Designing a minibinder against a GNAT family acetyltransferase

The target is a GNAT family acetyltransferase from Bifidobacterium animalis, or possibly one domain of it.

Target sequence: MRHTGHHGERTAWWGRNLQKWIPVSSILRRLIVCEREGTIVSSCVCVIIPNLTRGVRPYAFVENVVTRADARGHGYATACLNHAKALAQQAGCYKMMLLTGSHDPKTLDFYRHAGYSSTDKTAFIQWL

Starting binder sequence: MKLVMEPYIDKKGEDVRVLAFKNDNDERLGAVELEKIGGSIYKVDLEEVYRKAKELDINDISIL

Structure prediction before any mutation:
């Protein structure tokens, strides 16, 4: 989508860094895995969602952050999250977010150290 | 059914990794190619994984 009166300079909407300026038109879901010695030790899914506001910039949702029980505490989940962030930035996302069902302070601190705020928004869930 | 990372030589002769669909007897039923994005991190479009699962008539998958 091109936008007359686009926030950027005129040169920013054409060929240079084209993926950065073209809005995401459909949901993109990327499985990210971390490998150690030929096996998967951690994974997450980075979901990039189209958006009509914020300069037509998408946002990202991170799902299914999982680390093998015998591989925890080695930074593997951090590595997956860092790459999810890089993918979201490359797609032009203005934010990324996640939900956790955990009440464990260690888990909450993990996400906070990864840069996620637990106080900026409120989440509501309805089970079906 | 489980998804397991395995080495693979692609059409161009390059050493890559695949996410292989394996049954309970460790028999490989199919695979999708993983893209290395740095260090020990790989990615794949989840739609490709779902498409392959449908081709193989698989409806229950786990990774870890």
């Amino acid at each position: 989508m091109r936008h007359t009166g686009h926030h950027g300079e005129r040169t920013a909407w054409w060929g240079r860094n084209l993926q950065k300026w073209i809005p995401v038109s459909s949901i993109l879901r990327r499985l990210i895995v971390c490998e150690r010695e030929g096996t998967i030790v951690s994974s997450c899914v980075c979901v990039i969602i189209p958006n009509l506001t914020r300069g037509v910039r998408p946002y990202a949702f991170v799902e299914n952050v999982v680390t093998r029980a015998d591989a925890r505490g080695h930074g593997y989940a951090t590595a997956c999250l860092n790459h999810a962030k890089a993918l979201a930035q490359q797609a032009g996302c203005y934010k990324m977010m996640l939900l956790t069902g955990s009440h464990d302070p260690k888990t909450l601190d993990f996400y906070r150290h990864a840069g996620y705020s637990s106080t900026d928004k409120t989440a509501f869930i309805q089970w079906l | 059914m489980k998804l397991v990372m395995e080495p693979y030589i692609d059409k161009k002769g390059e050493d890559v990794r695949v996410l292989a669909f394996k049954n309970d007897n460790d028999e490989r039923l199919g695979a999708v190619e993983l893209e290395k994005i740095g260090g020990s991190i790989y990615k794949v479009d989840l739609e490709e994984v779902y498409r392959k699962a449908k081709e193989l008539d698989i409806n229950d998958i786990s990774i870890l």

All structures and outcomes here come from comparing computed predictions, not from measurements.

In which direction does the binder edit D45W shift predicted affinity? Downward; affinity likely drops. Binder Asp45, on strand 5, only grazes target Arg29 and Arg30, yet with tryptophan there the binder cannot be placed reliably on the target. A small acid probably suits these positive neighbours better than a bulky ring does.

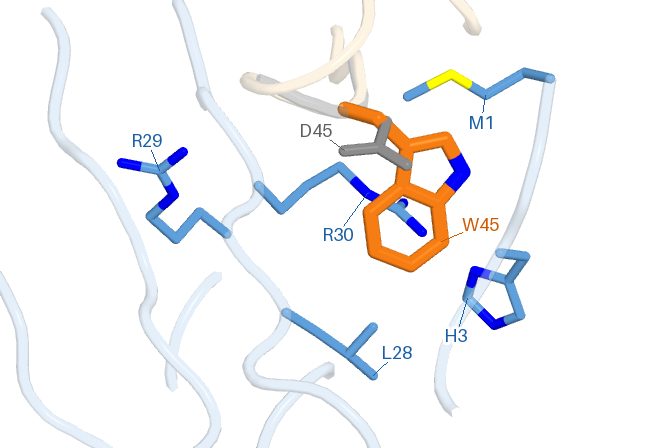
D45W, with the old side chain gray, the new one orange, and target residues including Leu28, Arg29 and Arg30 blue. Each close-up shows one of several predicted models, with close polar atoms joined by dashes; a bond that most other predictions lack is treated as absent in the text.

Does E47D give better predicted affinity than the starting design has? Yes, better affinity. In binder helix 1, both glutamate and aspartate form a salt bridge with target Arg29. The shorter side chain may hold that pairing with less freedom to move, though the contacts alone do not explain the gain. E47D is carried forward.

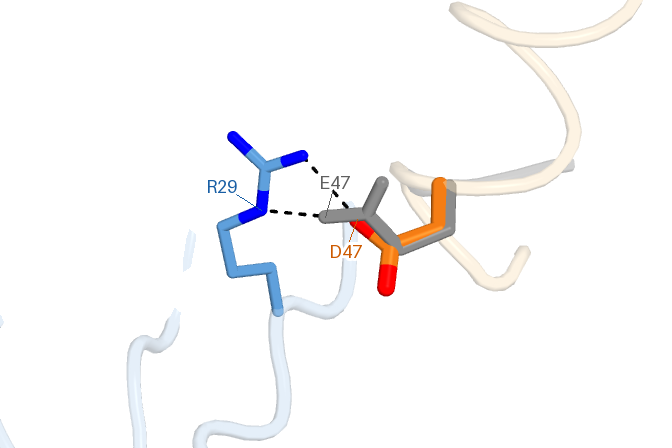
E47D beside target Arg29.

Is modelled binding better after M5F? No, it is far worse. Binder Met5, on strand 1, rests against target Glu35 and Ile40. Phenylalanine keeps these contacts and adds target Val33 and Thr39. Elsewhere, binder Arg17 gains a salt bridge to target Glu35, while binder Leu64 loses target Val66. The rigid ring may force the interface to settle differently, so added contacts need not mean a better fit.

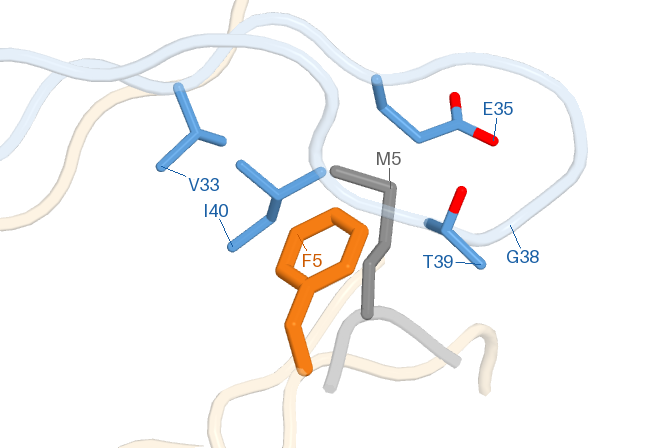
M5F with target Val33, Glu35, Thr39 and Ile40.

Is the R17N variant predicted to improve on the best design so far? No, the two are roughly equal. Neither arginine nor asparagine at this site on binder strand 2 keeps a lasting contact with the target. Binder Leu64 picks up target Thr67 without evident benefit, and the edit is not kept.

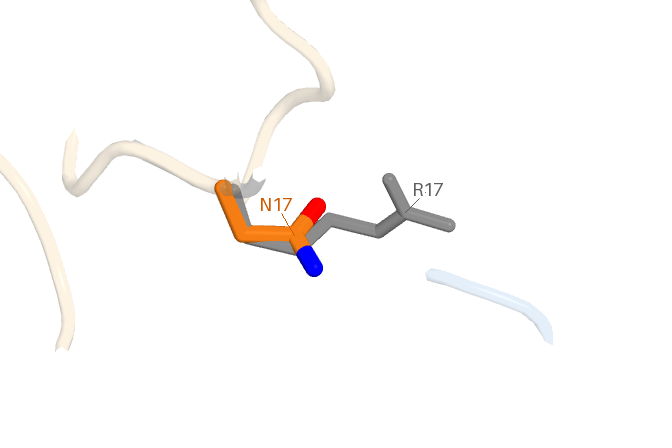
R17N, with no target residue near enough to draw.

What is the predicted consequence of K43Q for binding? Improvement. Binder Lys43, on strand 5, holds its positive charge close to that of target Arg30, whereas neutral glutamine hydrogen bonds to target His83. Trading repulsion for a hydrogen bond is the likely benefit. Binder Ile41 and Leu64 also gain target Cys80 and Thr67, respectively, while binder Asp45 and Tyr50 stop resting against target Arg30 and Arg29. K43Q joins E47D in the best design so far.

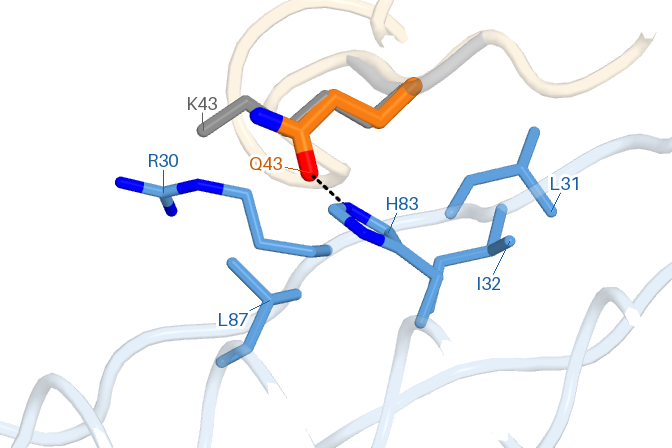
K43Q with target Arg30, His83 and Leu87.

With K43Q in place, is the expected effect of M5F on affinity enhancing, neutral or detrimental? Strongly detrimental. The ring again reaches beyond methionine's partners to target Val33 and Thr39. This time binder Ile63 loses target Leu31 and Ile40, and binder Ser40 no longer leans on target Glu35. The repeated result suggests that phenylalanine fits poorly whether position 43 holds lysine or glutamine.

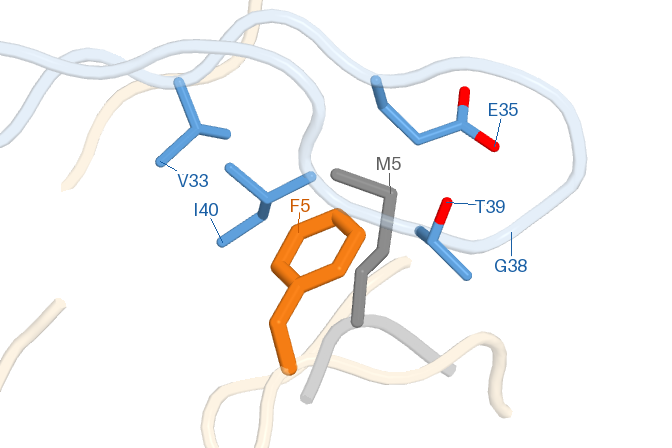
M5F near target Val33, Glu35, Gly38, Thr39 and Ile40.

Which way does L19Y move predicted affinity? Sharply downward. Binder Leu19, on strand 2, only brushes target Leu31 and Ile40. Tyrosine presses against both, but binder Ile63 loses those same partners, and binder Ser40 loses its packing with target Glu35. The larger ring appears to displace Ile63 from a hydrophobic patch it already covers.

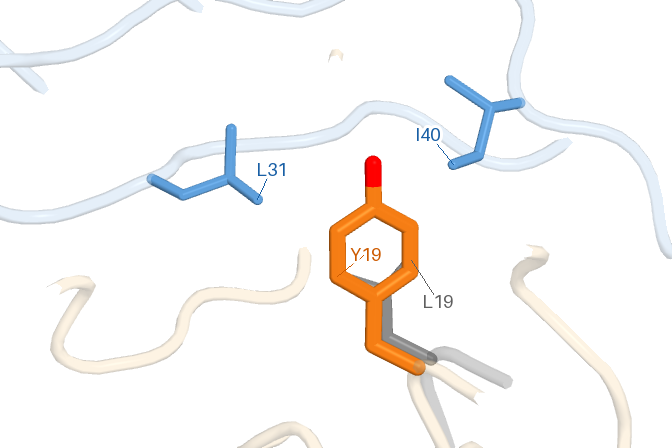
L19Y beside target Leu31 and Ile40.

Does Y50I give better computed affinity than the best design so far has? No, about equal affinity. Binder Tyr50, in helix 1, has had no stable target contact since K43Q, and isoleucine makes none either. Tyrosine stays.

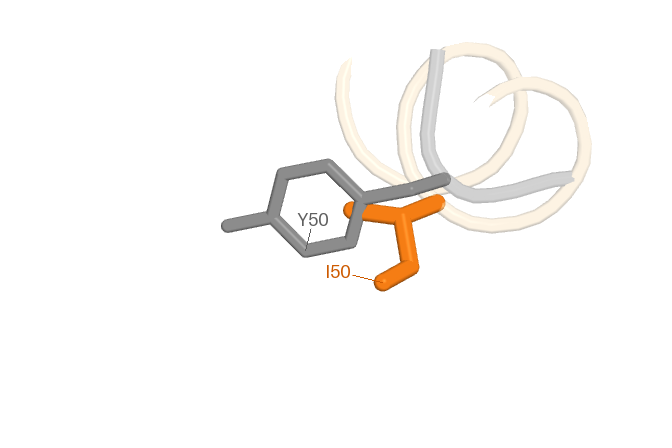
Y50I, with no target residue within drawing range.

Is binding expected to be better after M5K? No, it is worse. Lysine gives up methionine's contacts with target Glu35 and Ile40 and finds no lasting replacement. Although Glu35 offers an opposite charge, no salt bridge forms, which suggests that this binder position depends on nonpolar packing.

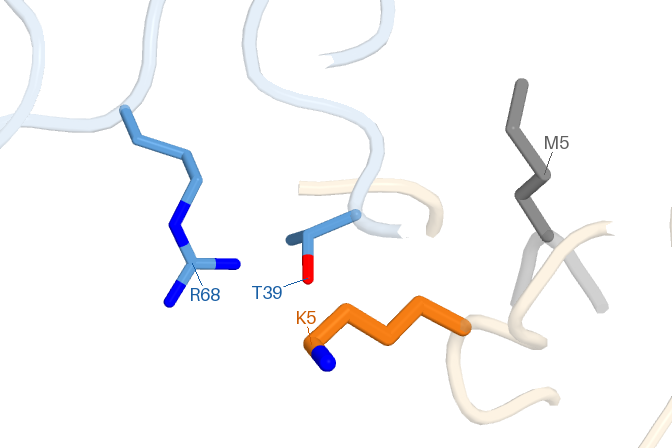
M5K with target Thr39 and Arg68, the old binder laid onto the new pose.

Is the N25K variant a predicted improvement on the best design so far? No, it is roughly equal. Neither asparagine nor lysine in this binder loop engages the target consistently, so the new charge probably has little to act on. The edit is dropped.

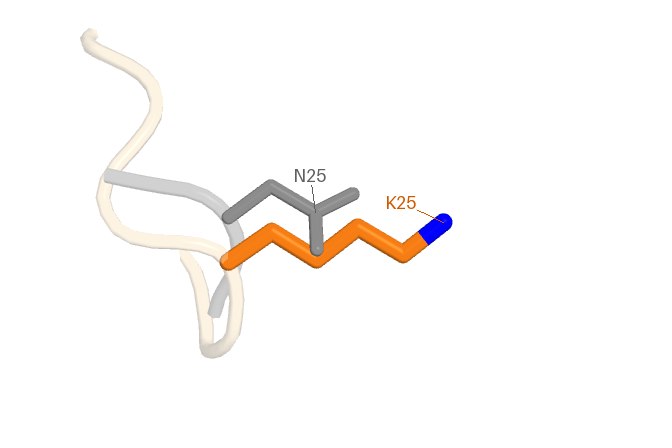
N25K, with no target residue close enough to show.

What verdict describes the modelled effect of L64Q on binding? Decline. Leu64, the binder's last residue, nestles among target Ile40, Val41, Ser42, Val66 and Thr67. Glutamine retains only a glancing contact with Ile40, probably because its polar amide is a poor match for this largely nonpolar pocket.

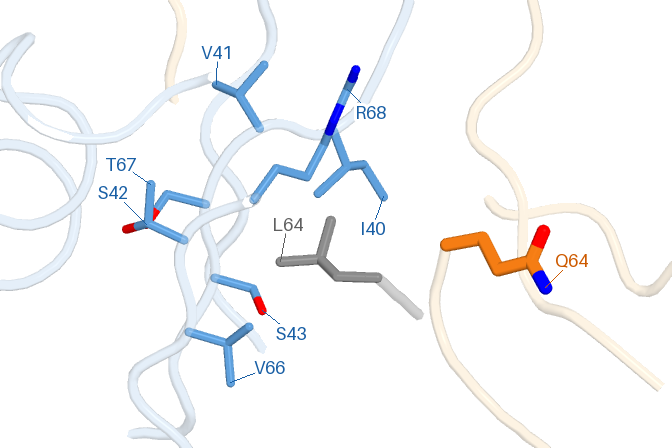
L64Q with target Ile40, Val41, Ser42, Val66 and Thr67.

Is the predicted effect of L64K on affinity enhancing, neutral or detrimental? Detrimental. Lysine also leaves the pocket that leucine fills and merely skims target Ile40. Its chain has nonpolar carbons, but burying the charged tip is presumably too costly.

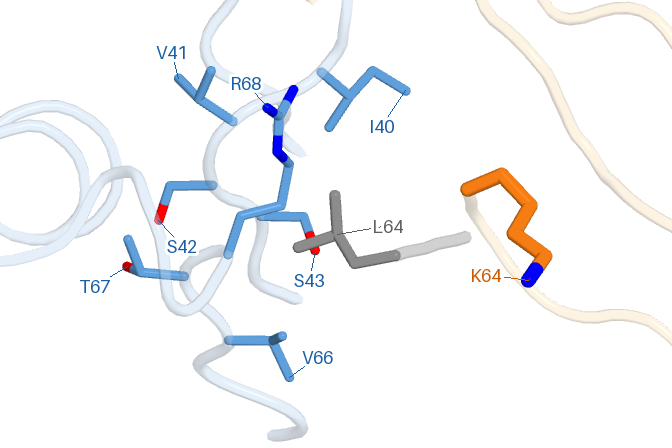
L64K with target Ile40 to Ser43 and Val66 to Arg68.

In which direction does Y42L shift computed affinity? Downward, by a large margin. On binder strand 5, both residues make a backbone hydrogen bond with target Val33 and lie against target Glu35. Leucine adds packing with Val33, binder Met5 reaches target Thr39, and binder Arg17 pairs with Glu35. However, binder Ile63 loses target Leu31 and Ile40, and binder Leu64 loses target Val41. The binder seems to shift at the expense of its hydrophobic tail.

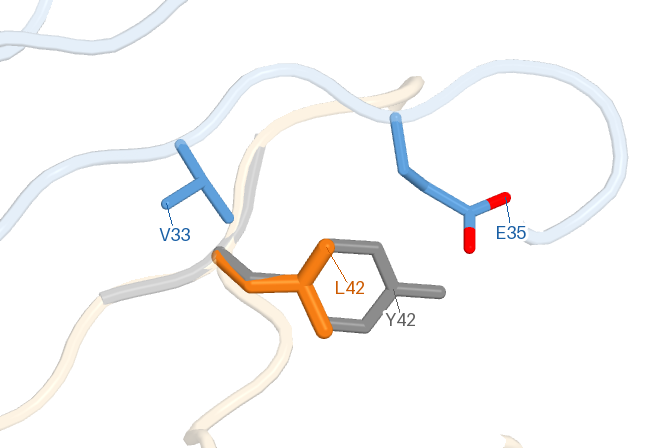
Y42L beside target Val33 and Glu35.

Does L64S give better predicted affinity than the best design so far has? No, poorer affinity. Of leucine's contacts in the pocket, serine keeps just a faint touch on target Ile40. Small, larger and charged polar replacements all fall short, which points to lost hydrophobic packing as the shared cause.

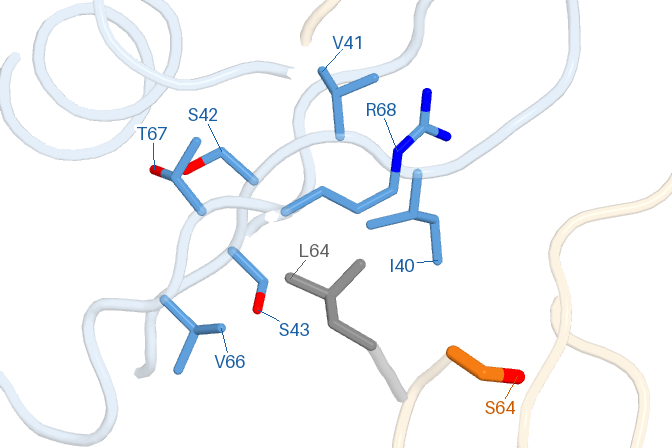
L64S near target Ile40, Val41, Ser42, Val66 and Thr67.

Is modelled binding better after V44R? No, it is much worse. Binder Val44, on strand 5, sits against target Leu31 and shares a backbone hydrogen bond with it. With arginine, no dependable bound arrangement emerges. A long, charged side chain probably cannot fit this nonpolar spot without disrupting the pairing of the strands.

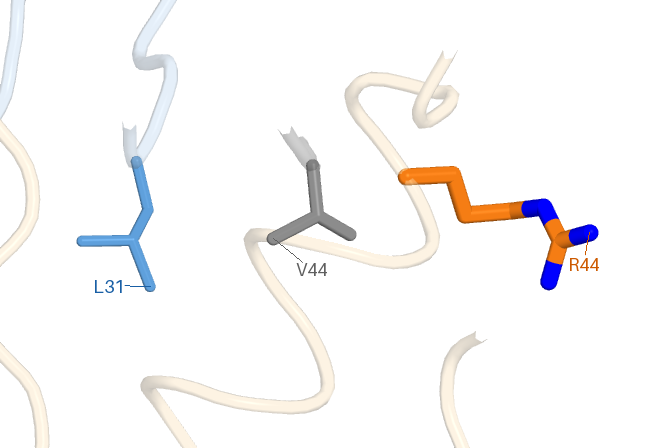
V44R beside target Leu31, the variant laid onto the earlier design's pose.

Is the M5Q variant predicted to improve on the best design so far? No, it is a large step backward. Glutamine touches target Glu35 and Ile40 just as methionine does, so the contacts do not explain the loss. Taken with phenylalanine and lysine, it suggests that binder position 5 needs a side chain that is both flexible and nonpolar.

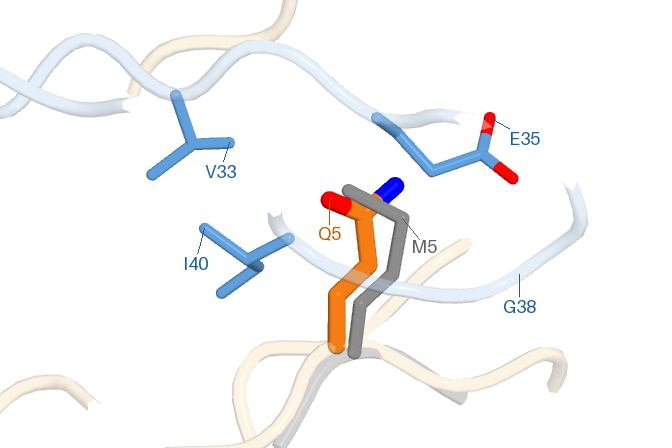
M5Q with target Val33, Glu35, Gly38 and Ile40.

What change in binding is expected from D47H? Negligible. Binder Asp47's salt bridge with target Arg29 gives way to histidine lying against that arginine. Binder Asp45 now forms a salt bridge with Arg29, which may compensate. Binder Gln43 also gains target Arg30, while binder Leu64 loses target Ser42. Aspartate stays.

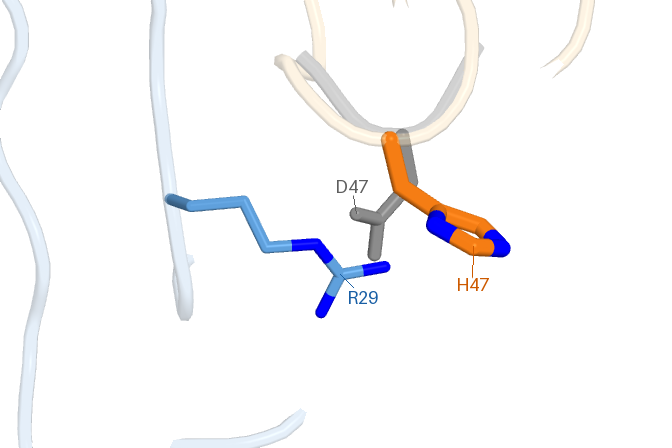
D47H beside target Arg29.

The best design overall is K43Q/E47D, which has a confidently modelled interface and is predicted to bind far better than the starting design.

Final binder sequence: MKLVMEPYIDKKGEDVRVLAFKNDNDERLGAVELEKIGGSIYQVDLDEVYRKAKELDINDISIL

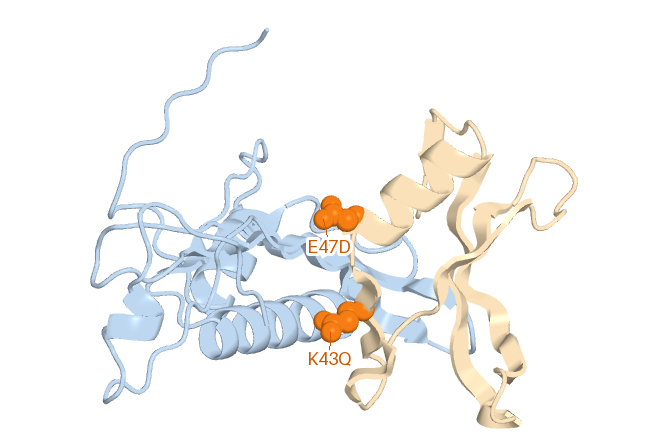
The whole final complex, with the target pale blue, the binder pale orange, and the K43Q/E47D side chains as orange spheres.

The predictions favor a binder that pairs a strand with the target's own, through backbone hydrogen bonds from binder Ser40, Tyr42, Val44 and Leu46 to target Glu35, Val33, Leu31 and Arg29, respectively. Along that stretch they prefer tyrosine to leucine at position 42 and compact, nonpolar valine to arginine at 44. Binder Ile37 and Ile41 cover the target helix around His83, though neither is varied here.

Around target Ile40, the predictions favor well-fitted hydrophobic side chains on the binder: flexible methionine at 5, leucine rather than tyrosine at 19, Ile63 against target Leu31 and Ile40, and leucine in the pocket at 64. Near target Arg29 and Arg30, they favor a neutral hydrogen bonding residue at binder position 43 and small acids at 45 and 47, with histidine tolerated at 47. The edits tried at binder positions 17, 25 and 50 make little difference. The predictions argue against positive charge beside target Arg30, polar residues at binder positions 5, 44 and 64, bulky rings at 5, 19 and 45, and new contacts that come at the cost of the tail's packing.